The target was large ribosomal subunit protein bL9 from Clostridia, possibly a single domain of it.

Target sequence (residues written without a prefix): MKVILTEGVKKLGQAGDVIEVKRGYAENFLFKKGLAVPATAAHMNEVQAKAKAKADNEAKQLEEARKISDELSGKHIEMKVKTGSGGRLYGTITAQNIAGFLQEDGYSVDKRDITLAESVKTVGVYEVTIRLHPSISTKLYIDVKSEE

Starting antibody Fv (heavy chain H: and light chain L:, each numbered sequentially): VH: EVQLQQSGPELVQPGASVKISCKTSGYSFTSSIAHWVKQSHGKSLEWIGGIDPRRGEASYKQSFKDKATLTVDKSSSTAYMELNSLTSEDSAVYYCATGRGKYWGQGTLVTVSA VL: DILLTQSPAILSVSPGERVSFSCRASQSIDNELHWFQQRINGSPRLLIEYVIFYNSGIPSRFSGSGSGTDFTLTINSVESEDIADYYCQQLLSRRRTFGSGTKLEIK

The predicted pose of the binder on its target:
């Protein structure tokens, strides 16, 4: 009989897979454990609806990431700090600082998705890479200046 | 020149509602969270909440969740705060701020009197 | 909510003196702390973002330091125009909080 897996089952497949199994295995194990349902027309329709909803949501997330990428691409964020001789910084500029500046500008970006190309030790312009989606990243810049 | 122009002072009775406006100019309205802050006479600053003007999503300090409602009108670059069920404890100056706190309105005095 | 305790409530100093304002958080807030100045009848003025990032037009006599739970604003030579209330603000959570404030007076 054909069944639809509701969870991943080792050696059988992943959630949503339609497989053929013996009736006794389905009835006495898979259904009783909540690991599958019969592949009825109703259950097949439900699986297809869930797959479409997931695909639509993923497409929406990708489109939103592209919009944010276009808005942030090439942006410059000014940061004024105290410096020593030669423009050397006393403190550290962190991914969390950059996330904070972006969040106040209405961009919800996790610090774990922010990468500085190099350690910021002196005044200058530094490239920052922002991951917005697994397939979309964008680059912006921080302009580190002496407050003097 | 960046300006946050707030609506004028309000004198209201207990139990009433008031809606304060904060019109921005010289700054991109959608580029920053709009924040609201309360300051009772002679007291500290108290954060009320903030609203993302792009999404219209607001967050509030717990004590203000049932007191304040934050909204925005993108077409007029204006943020609003409505205060409901006013009591004498709501008498204060209310500020709006944007640009990570770089720009502040002039304040709106709300006086609740019997 | 994260509580910010500022001490002392009032600092009274002579012109030219060095003064330090203390802000203590009830839990670690890393570097998520801003400083504001408010003169009498004025709106708050942003001085410093995230402990070490200075707003435009802030005199070089102002400096910020600290991390975690203990933060300090310092004026290395107080001037009469510095008479104001000073507030810290934490930004670690979406629900920001302000400190209780410290009033600076000139003797």
């Amino acid at each position: 009989m054909k069944v639809i897996l509701t969870e991943g089952v080792k050696k059988l497949g992943q959630a949503g897979d339609v497989i053929e199994v013996k009736r006794g295995y389905a009835e006495n194990f898979l259904f009783k454990k909540g690991l599958a349902v019969p592949a009825t027309a109703a259950h097949m329709n439900e699986v297809q609806a869930k797959a479409k909803a997931k695909a639509d949501n993923e497409a929406k997330q990708l489109e939103e990431a592209r919009k944010i990428s276009d808005e942030l691409s090439g942006k410059h964020i000014e940061m004024k700090v105290k410096t020593g001789s030669g423009g050397r910084l006393y403190g550290t500029i962190t991914a969390q600082n950059i996330a904070g500046f972006l969040q106040e500008d209405g961009y919800s970006v996790d610090k774990r998705d922010i990468t500085l190309a190099e350690s910021v030790k002196t005044v200058g312009v530094y490239e920052v890479t922002i991951r917005l989606h697994p397939s979309i990243s964008t680059k912006l810049y921080i302009d580190v200046k002496s407050e003097e | 020149e960046v300006q946050l122009q707030q609506s004028g002072p309000e004198l209201v009775q207990p139990g009433a509602s008031v809606k304060i406006s904060c019109k921005t100019s010289g700054y991109s309205f959608t580029s920053s969270i709009a924040h609201w802050v309360k300051q009772s006479h002679g007291k500290s600053l108290e954060w009320i909440g903030g609203i993302d003007p792009r999404r219209g999503e607001a967050s509030y300090k717990q004590s203000f969740k049932d007191k304040a409602t934050l909204t925005v009108d993108k077409s007029s670059s204006t943020a609003y705060m409505e205060l409901n069920s006013l009591t004498s404890e709501d008498s204060a100056v209310y500020y709006c701020a944007t640009g990570r706190g770089k720009y502040w309105g002039q304040g709106t005095l709300v006086t609740v009197s019997a | 909510d994260i509580l910010l305790t500022q001490s002392p409530a009032i600092l009274s100093v002579s012109p030219g003196e060095r003064v330090s304002f203390s802000c203590r958080a009830s839990q670690s807030i890393d570097n998520e702390l801003h400083w504001f100045q408010q003169r009498i009848n004025g709106s708050p003025r942003l001085l410093i973002e995230y402990v070490i990032f200075y707003n435009s037009g802030i005199p070089s006599r102002f400096s910020g330091s600290g991390s975690g739970t203990d933060f300090t604003l310092t004026i290395n030579s107080v001037e009469s125009e510095d008479i104001a209330d000073y507030y810290c603000q934490q930004l670690l959570s979406r629900r920001r909080t302000f400190g209780s404030g410290t009033k600076l007076e000139i003797k």

All structures and binding effects described here were predicted by computation, and none was measured.

Trial 1 made the substitution L:F53K in CDR-L2 of the starting design, the initial parent sequence, and gave a much poorer predicted binder. The phenylalanine had rested against target M79, V81, I93, N97 and F101, a largely nonpolar patch where a strand, a loop and a helix come together. With lysine, the model could not place the antibody reliably, so no new contacts could be read. A charged amine probably paid heavily for shedding its water in such greasy surroundings.

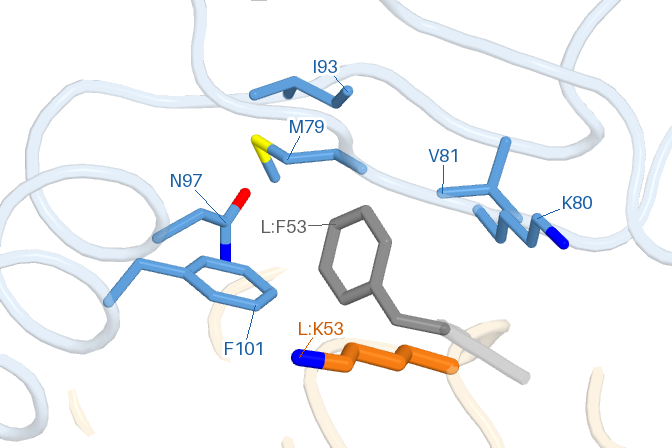
L:F53K beside target M79, V81, I93, N97 and F101, with the old side chain in gray, the new one in orange and target residues in blue. Each close-up shows one of several predicted models, with close polar atoms joined by dashes; the text follows the consensus of the predictions, so the two can differ.

In trial 2, L:Y54L, at the next CDR-L2 position, produced a much poorer predicted binder. The tyrosine had formed a main-chain hydrogen bond with target K80 while lying against K80, V81, K82 and E147. The leucine variant had no trustworthy binding pose. Leucine offers the same backbone groups, so the loss pointed to the side chain: a flat ring may have covered this surface in a way that a shorter, branched group could not.

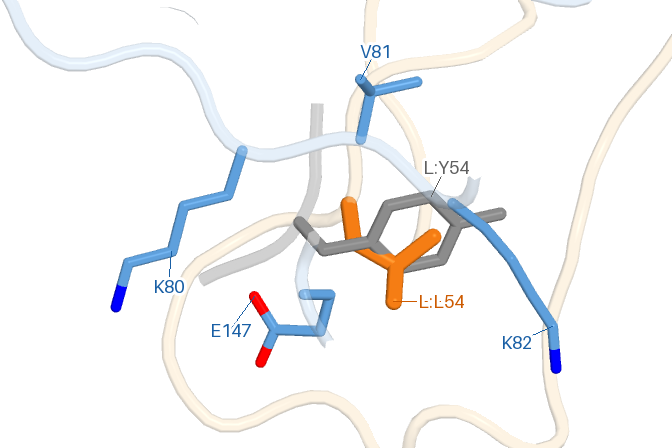
L:Y54L with target K80, V81, K82 and E147.

Trial 3 tested L:F53G, and the result was a much poorer predicted binder. Glycine left no side chain to meet target M79, V81, I93, N97 and F101, and the position of the antibody became uncertain. Since this substitution added no charge, the patch seemed to need nonpolar bulk against it. The extra flexibility of glycine may also have loosened the loop.

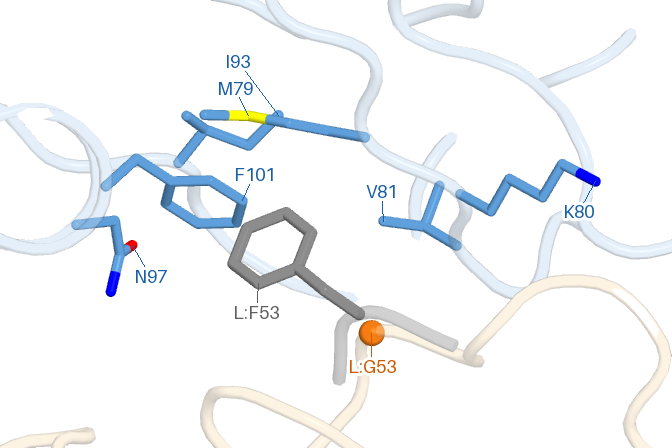
L:F53G laid onto the parent's pose, with target M79, V81, I93, N97 and F101.

L:Y54N, in trial 4, yielded a much poorer predicted binder. No dependable complex emerged to replace the one in which tyrosine lay along target K80, V81, K82 and E147. Asparagine can hydrogen-bond, but it is small and offers little surface for packing. Neither a polar nor an aliphatic side chain had stood in for tyrosine, which suggested that the size and shape of its ring mattered.

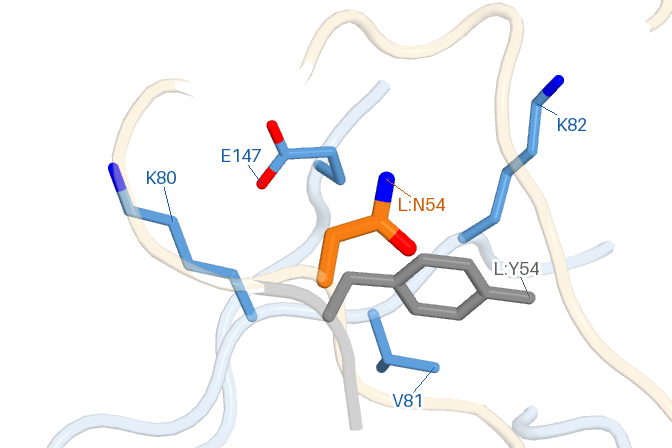
L:Y54N with target K80, V81, K82 and E147.

Trial 5 introduced H:D52N in CDR-H2 and gave a better predicted binder. The aspartate had only grazed target G106, whereas asparagine hydrogen-bonded to the backbone of that loop residue. Nearby, H:S32 came to rest against target D105. The two side chains are almost the same size, but an amide can donate a hydrogen bond and a charged carboxylate cannot. Removing a negative charge near target E104 and D105 may have helped as well. H:D52N was carried forward into the parent sequence.

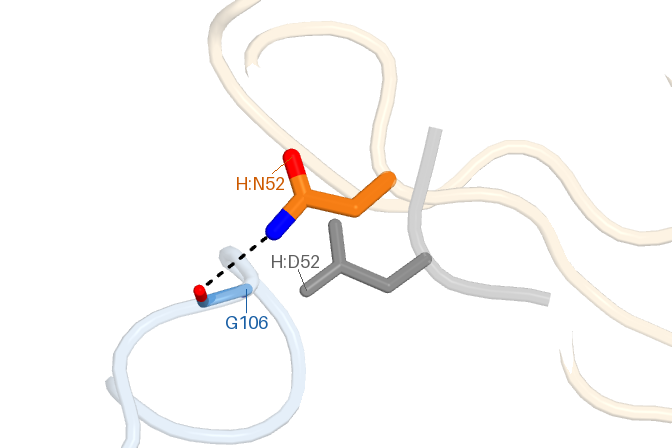
H:D52N with target G106.

In trial 6, L:R96K in CDR-L3 made a comparable predicted binder, and the parent sequence was kept. Lysine preserved the salt bridge that arginine had formed with target E104. Around it, L:E32, L:Y50 and L:I52 picked up packing on target Q96, N97 and G91, respectively. H:S32 left D105, L:L91 left E104, and L:Y50 lost its hydrogen bond to the G100 backbone. Either basic side chain appeared to serve the glutamate, and the other shifts brought no net change.

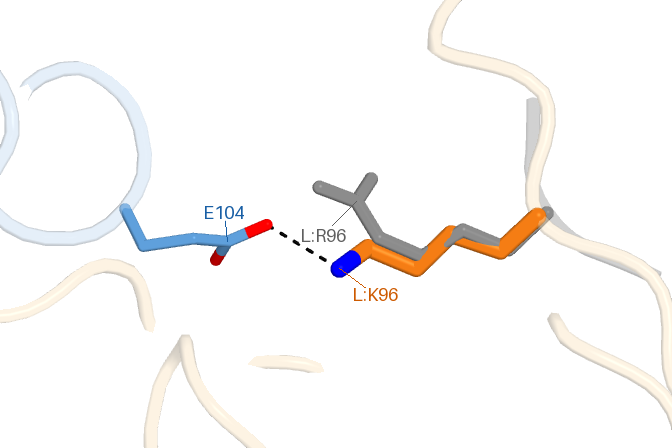
L:R96K with target E104, the old binder laid onto the new pose.

Trial 7 tried L:R96Y, which also gave a predicted binder on a par with the parent sequence and was not adopted. Tyrosine replaced the salt bridge to target E104 with a hydrogen bond. L:I52 gained contact with G91, while the H:R100 salt bridge to D105, the H:S32 contact with D105 and the L:Y50 bond to G100 disappeared. A positive charge was therefore not required here. Arginine, lysine and tyrosine can all donate a hydrogen bond at long reach, which may have been all that E104 needed.

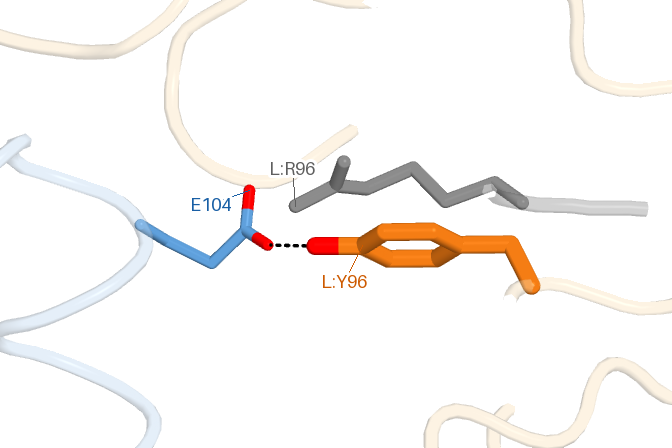
L:R96Y with target E104.

With H:I33E in CDR-H1, trial 8 produced a much poorer predicted binder. Isoleucine had packed against target E104 and G106 and shared a main-chain hydrogen bond with E104. Glutamate kept that bond but lost the packing. H:S32 also parted from D105, and H:R54 no longer bonded to the D105 backbone. The likely cause was the exchange of a snug nonpolar group for a negative charge beside the acidic end of a target helix, a cost that the surviving backbone bond did not cover.

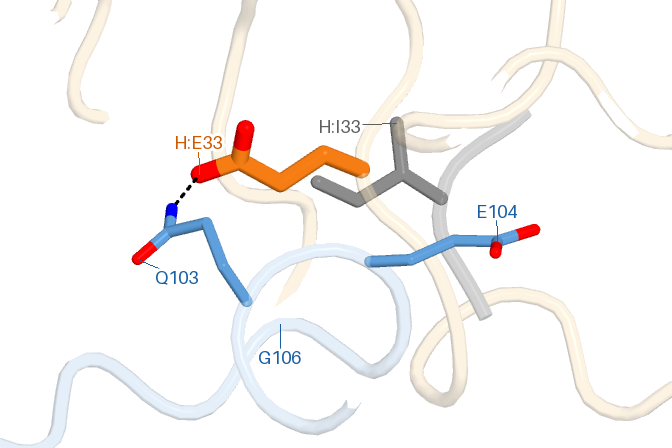
H:I33E with target Q103, E104 and G106.

Trial 9 made L:Y54W and gave a poorer predicted binder, though the drop was smaller than with leucine or asparagine. Tryptophan retained the main-chain bond to target K80 and the contacts with K82 and E147, but no longer packed on K80 or V81. L:I52 gained V81 and G91, and L:Y50 gained N97. Meanwhile, L:E49 lost F101, H:S32 lost D105, and L:Y50 lost its bond to G100. An aromatic ring seemed enough to hold the pose, but the larger indole apparently fitted the strand less well than tyrosine.

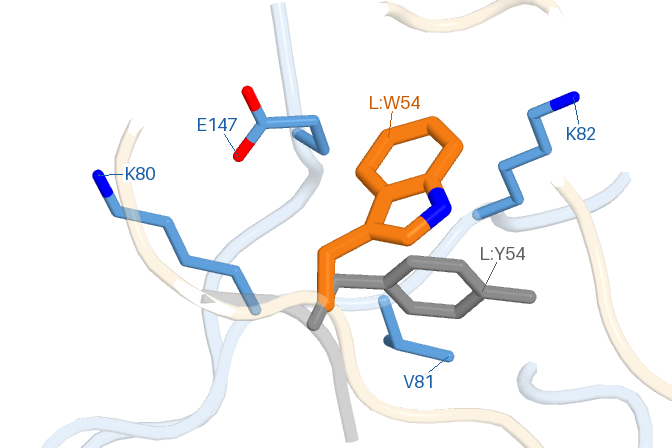
L:Y54W with target K80, V81, K82 and E147.

In trial 10, H:R54Y in CDR-H2 resulted in a much poorer predicted binder. Arginine had formed a salt bridge with target E71, hydrogen-bonded to the backbone of D105 and G106, and leaned on Y107. Tyrosine touched and hydrogen-bonded to E71 but gave up the rest. A guanidinium group can donate hydrogen bonds in several directions, and its charge suits the exposed carbonyls at the end of a helix. A rigid ring with a hydroxyl probably could not fill that role.

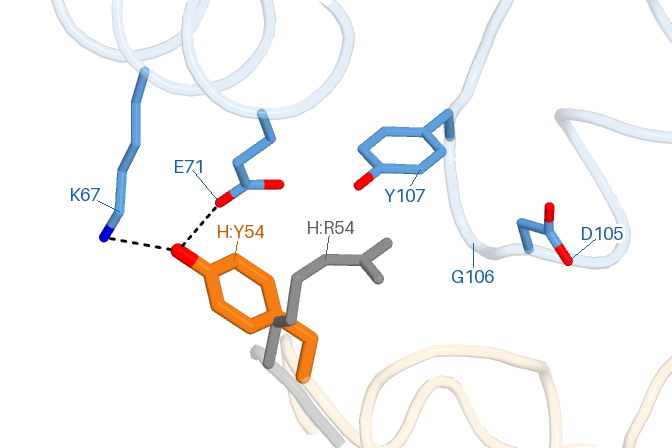
H:R54Y with target E71, D105, G106 and Y107.

Trial 11 placed L:E49I in the light-chain framework and gave an equivalent predicted binder, so the parent sequence stood. Isoleucine packed against target F101, as glutamate had. L:N31 gained a bond to the T92 backbone, while L:E32 met Q96 and bonded to the N97 backbone. The H:S32 contact with D105, the L:Y50 bond to G100 and the H:R54 salt bridge to E71 were lost. That this salt bridge could go without a net penalty hinted that H:R54 mattered more for its hold on the D105 to Y107 stretch.

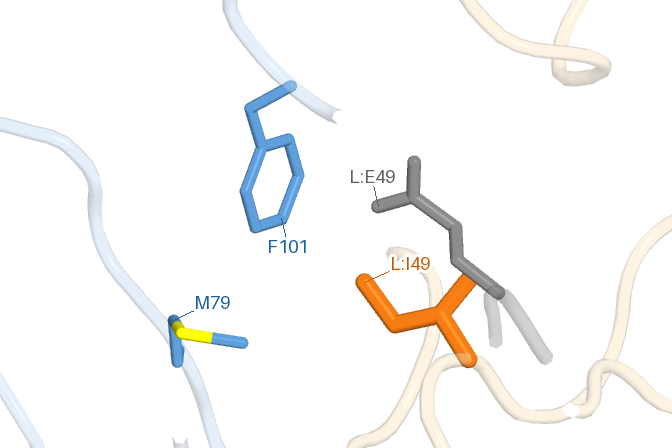
L:E49I with target M79 and F101.

L:F53I, the substitution in trial 12, gave a better predicted binder. Isoleucine kept the nonpolar contacts with target M79, I93 and F101 and let go of V81 and N97. Its neighbors shifted too: L:N31 bonded to the T92 backbone, L:E32 bonded to N97, and L:Y50 moved from G100 onto N97. H:S32 lost D105. Set beside lysine and glycine, this result suggested that the patch required a hydrophobic side chain but not an aromatic one. The more compact isoleucine may have let the light chain settle more comfortably, although similar neighboring contacts had brought no gain in trial 11. L:F53I joined H:D52N in the parent sequence.

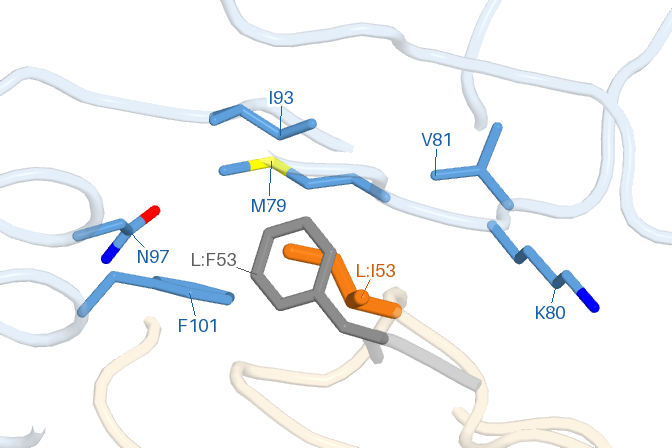
L:F53I with target M79, V81, I93, N97 and F101.

Trial 13 applied L:E32A in CDR-L1 and gave a predicted binder about level with the new parent sequence, which was retained. Glutamate had packed on target Q96 and hydrogen-bonded to N97, while alanine made no persistent contact. These polar interactions evidently added little, perhaps because water could satisfy the same groups about as well.

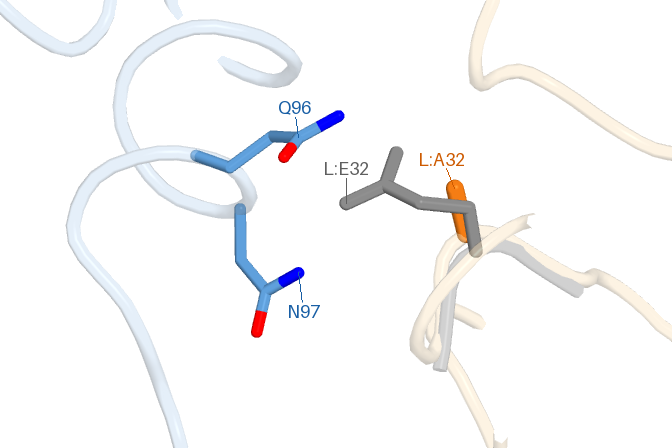
L:E32A with target Q96 and N97.

In trial 14, H:R55N in CDR-H2 made neither a better nor a poorer predicted binder, and it was not carried forward. The arginine's salt bridge to target E64 vanished, and asparagine found no lasting partner, while H:R54 gained a hydrogen bond to Y107. Either the salt bridge had been worth little or the new bond offset its loss.

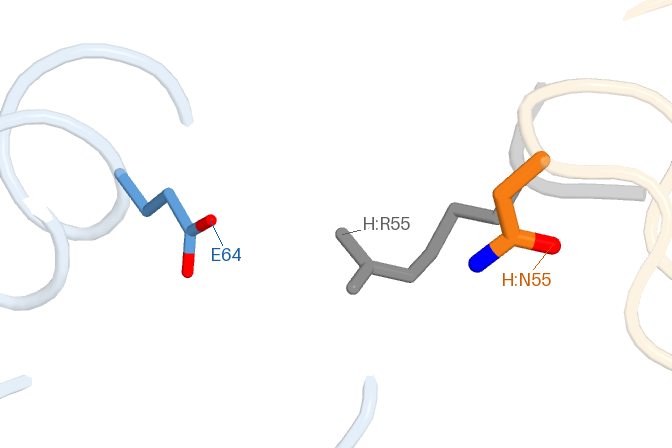
H:R55N with target E64.

The best design overall was H:D52N/L:F53I, from trial 12. It was a much better predicted binder than the starting antibody, and its interface was modelled with confidence.

Final sequence: VH: EVQLQQSGPELVQPGASVKISCKTSGYSFTSSIAHWVKQSHGKSLEWIGGINPRRGEASYKQSFKDKATLTVDKSSSTAYMELNSLTSEDSAVYYCATGRGKYWGQGTLVTVSA VL: DILLTQSPAILSVSPGERVSFSCRASQSIDNELHWFQQRINGSPRLLIEYVIIYNSGIPSRFSGSGSGTDFTLTINSVESEDIADYYCQQLLSRRRTFGSGTKLEIK

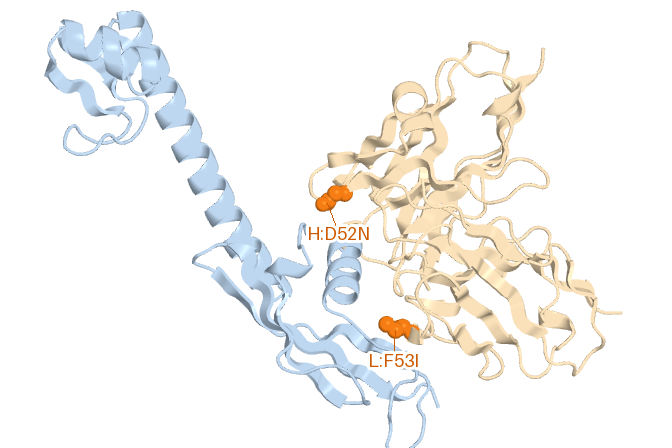
The whole final complex, with the target in pale blue, the binder in pale orange and the side chains changed by H:D52N/L:F53I as orange spheres.

The predictions favored a binder that held the target in two regions. On the patch formed by target M79, I93 and F101, they favored a hydrophobic side chain at L:53, with isoleucine ahead of phenylalanine. Beside it, tyrosine was preferred at L:54, pairing with the K80 backbone and lying against V81 and K82. Around target E104 to Y107, they favored nonpolar packing from H:I33 and hydrogen bonds to the target backbone from H:N52 and H:R54. Target E104 accepted arginine, lysine or tyrosine at L:96, while L:32, L:49 and H:55 tolerated the one substitution tried at each. The choices to avoid, by these predictions, were lysine or glycine at L:53, non-aromatic or oversized replacements at L:54, tyrosine in place of H:R54, and acidic side chains at H:33 or H:52 beside the target's acidic helix end.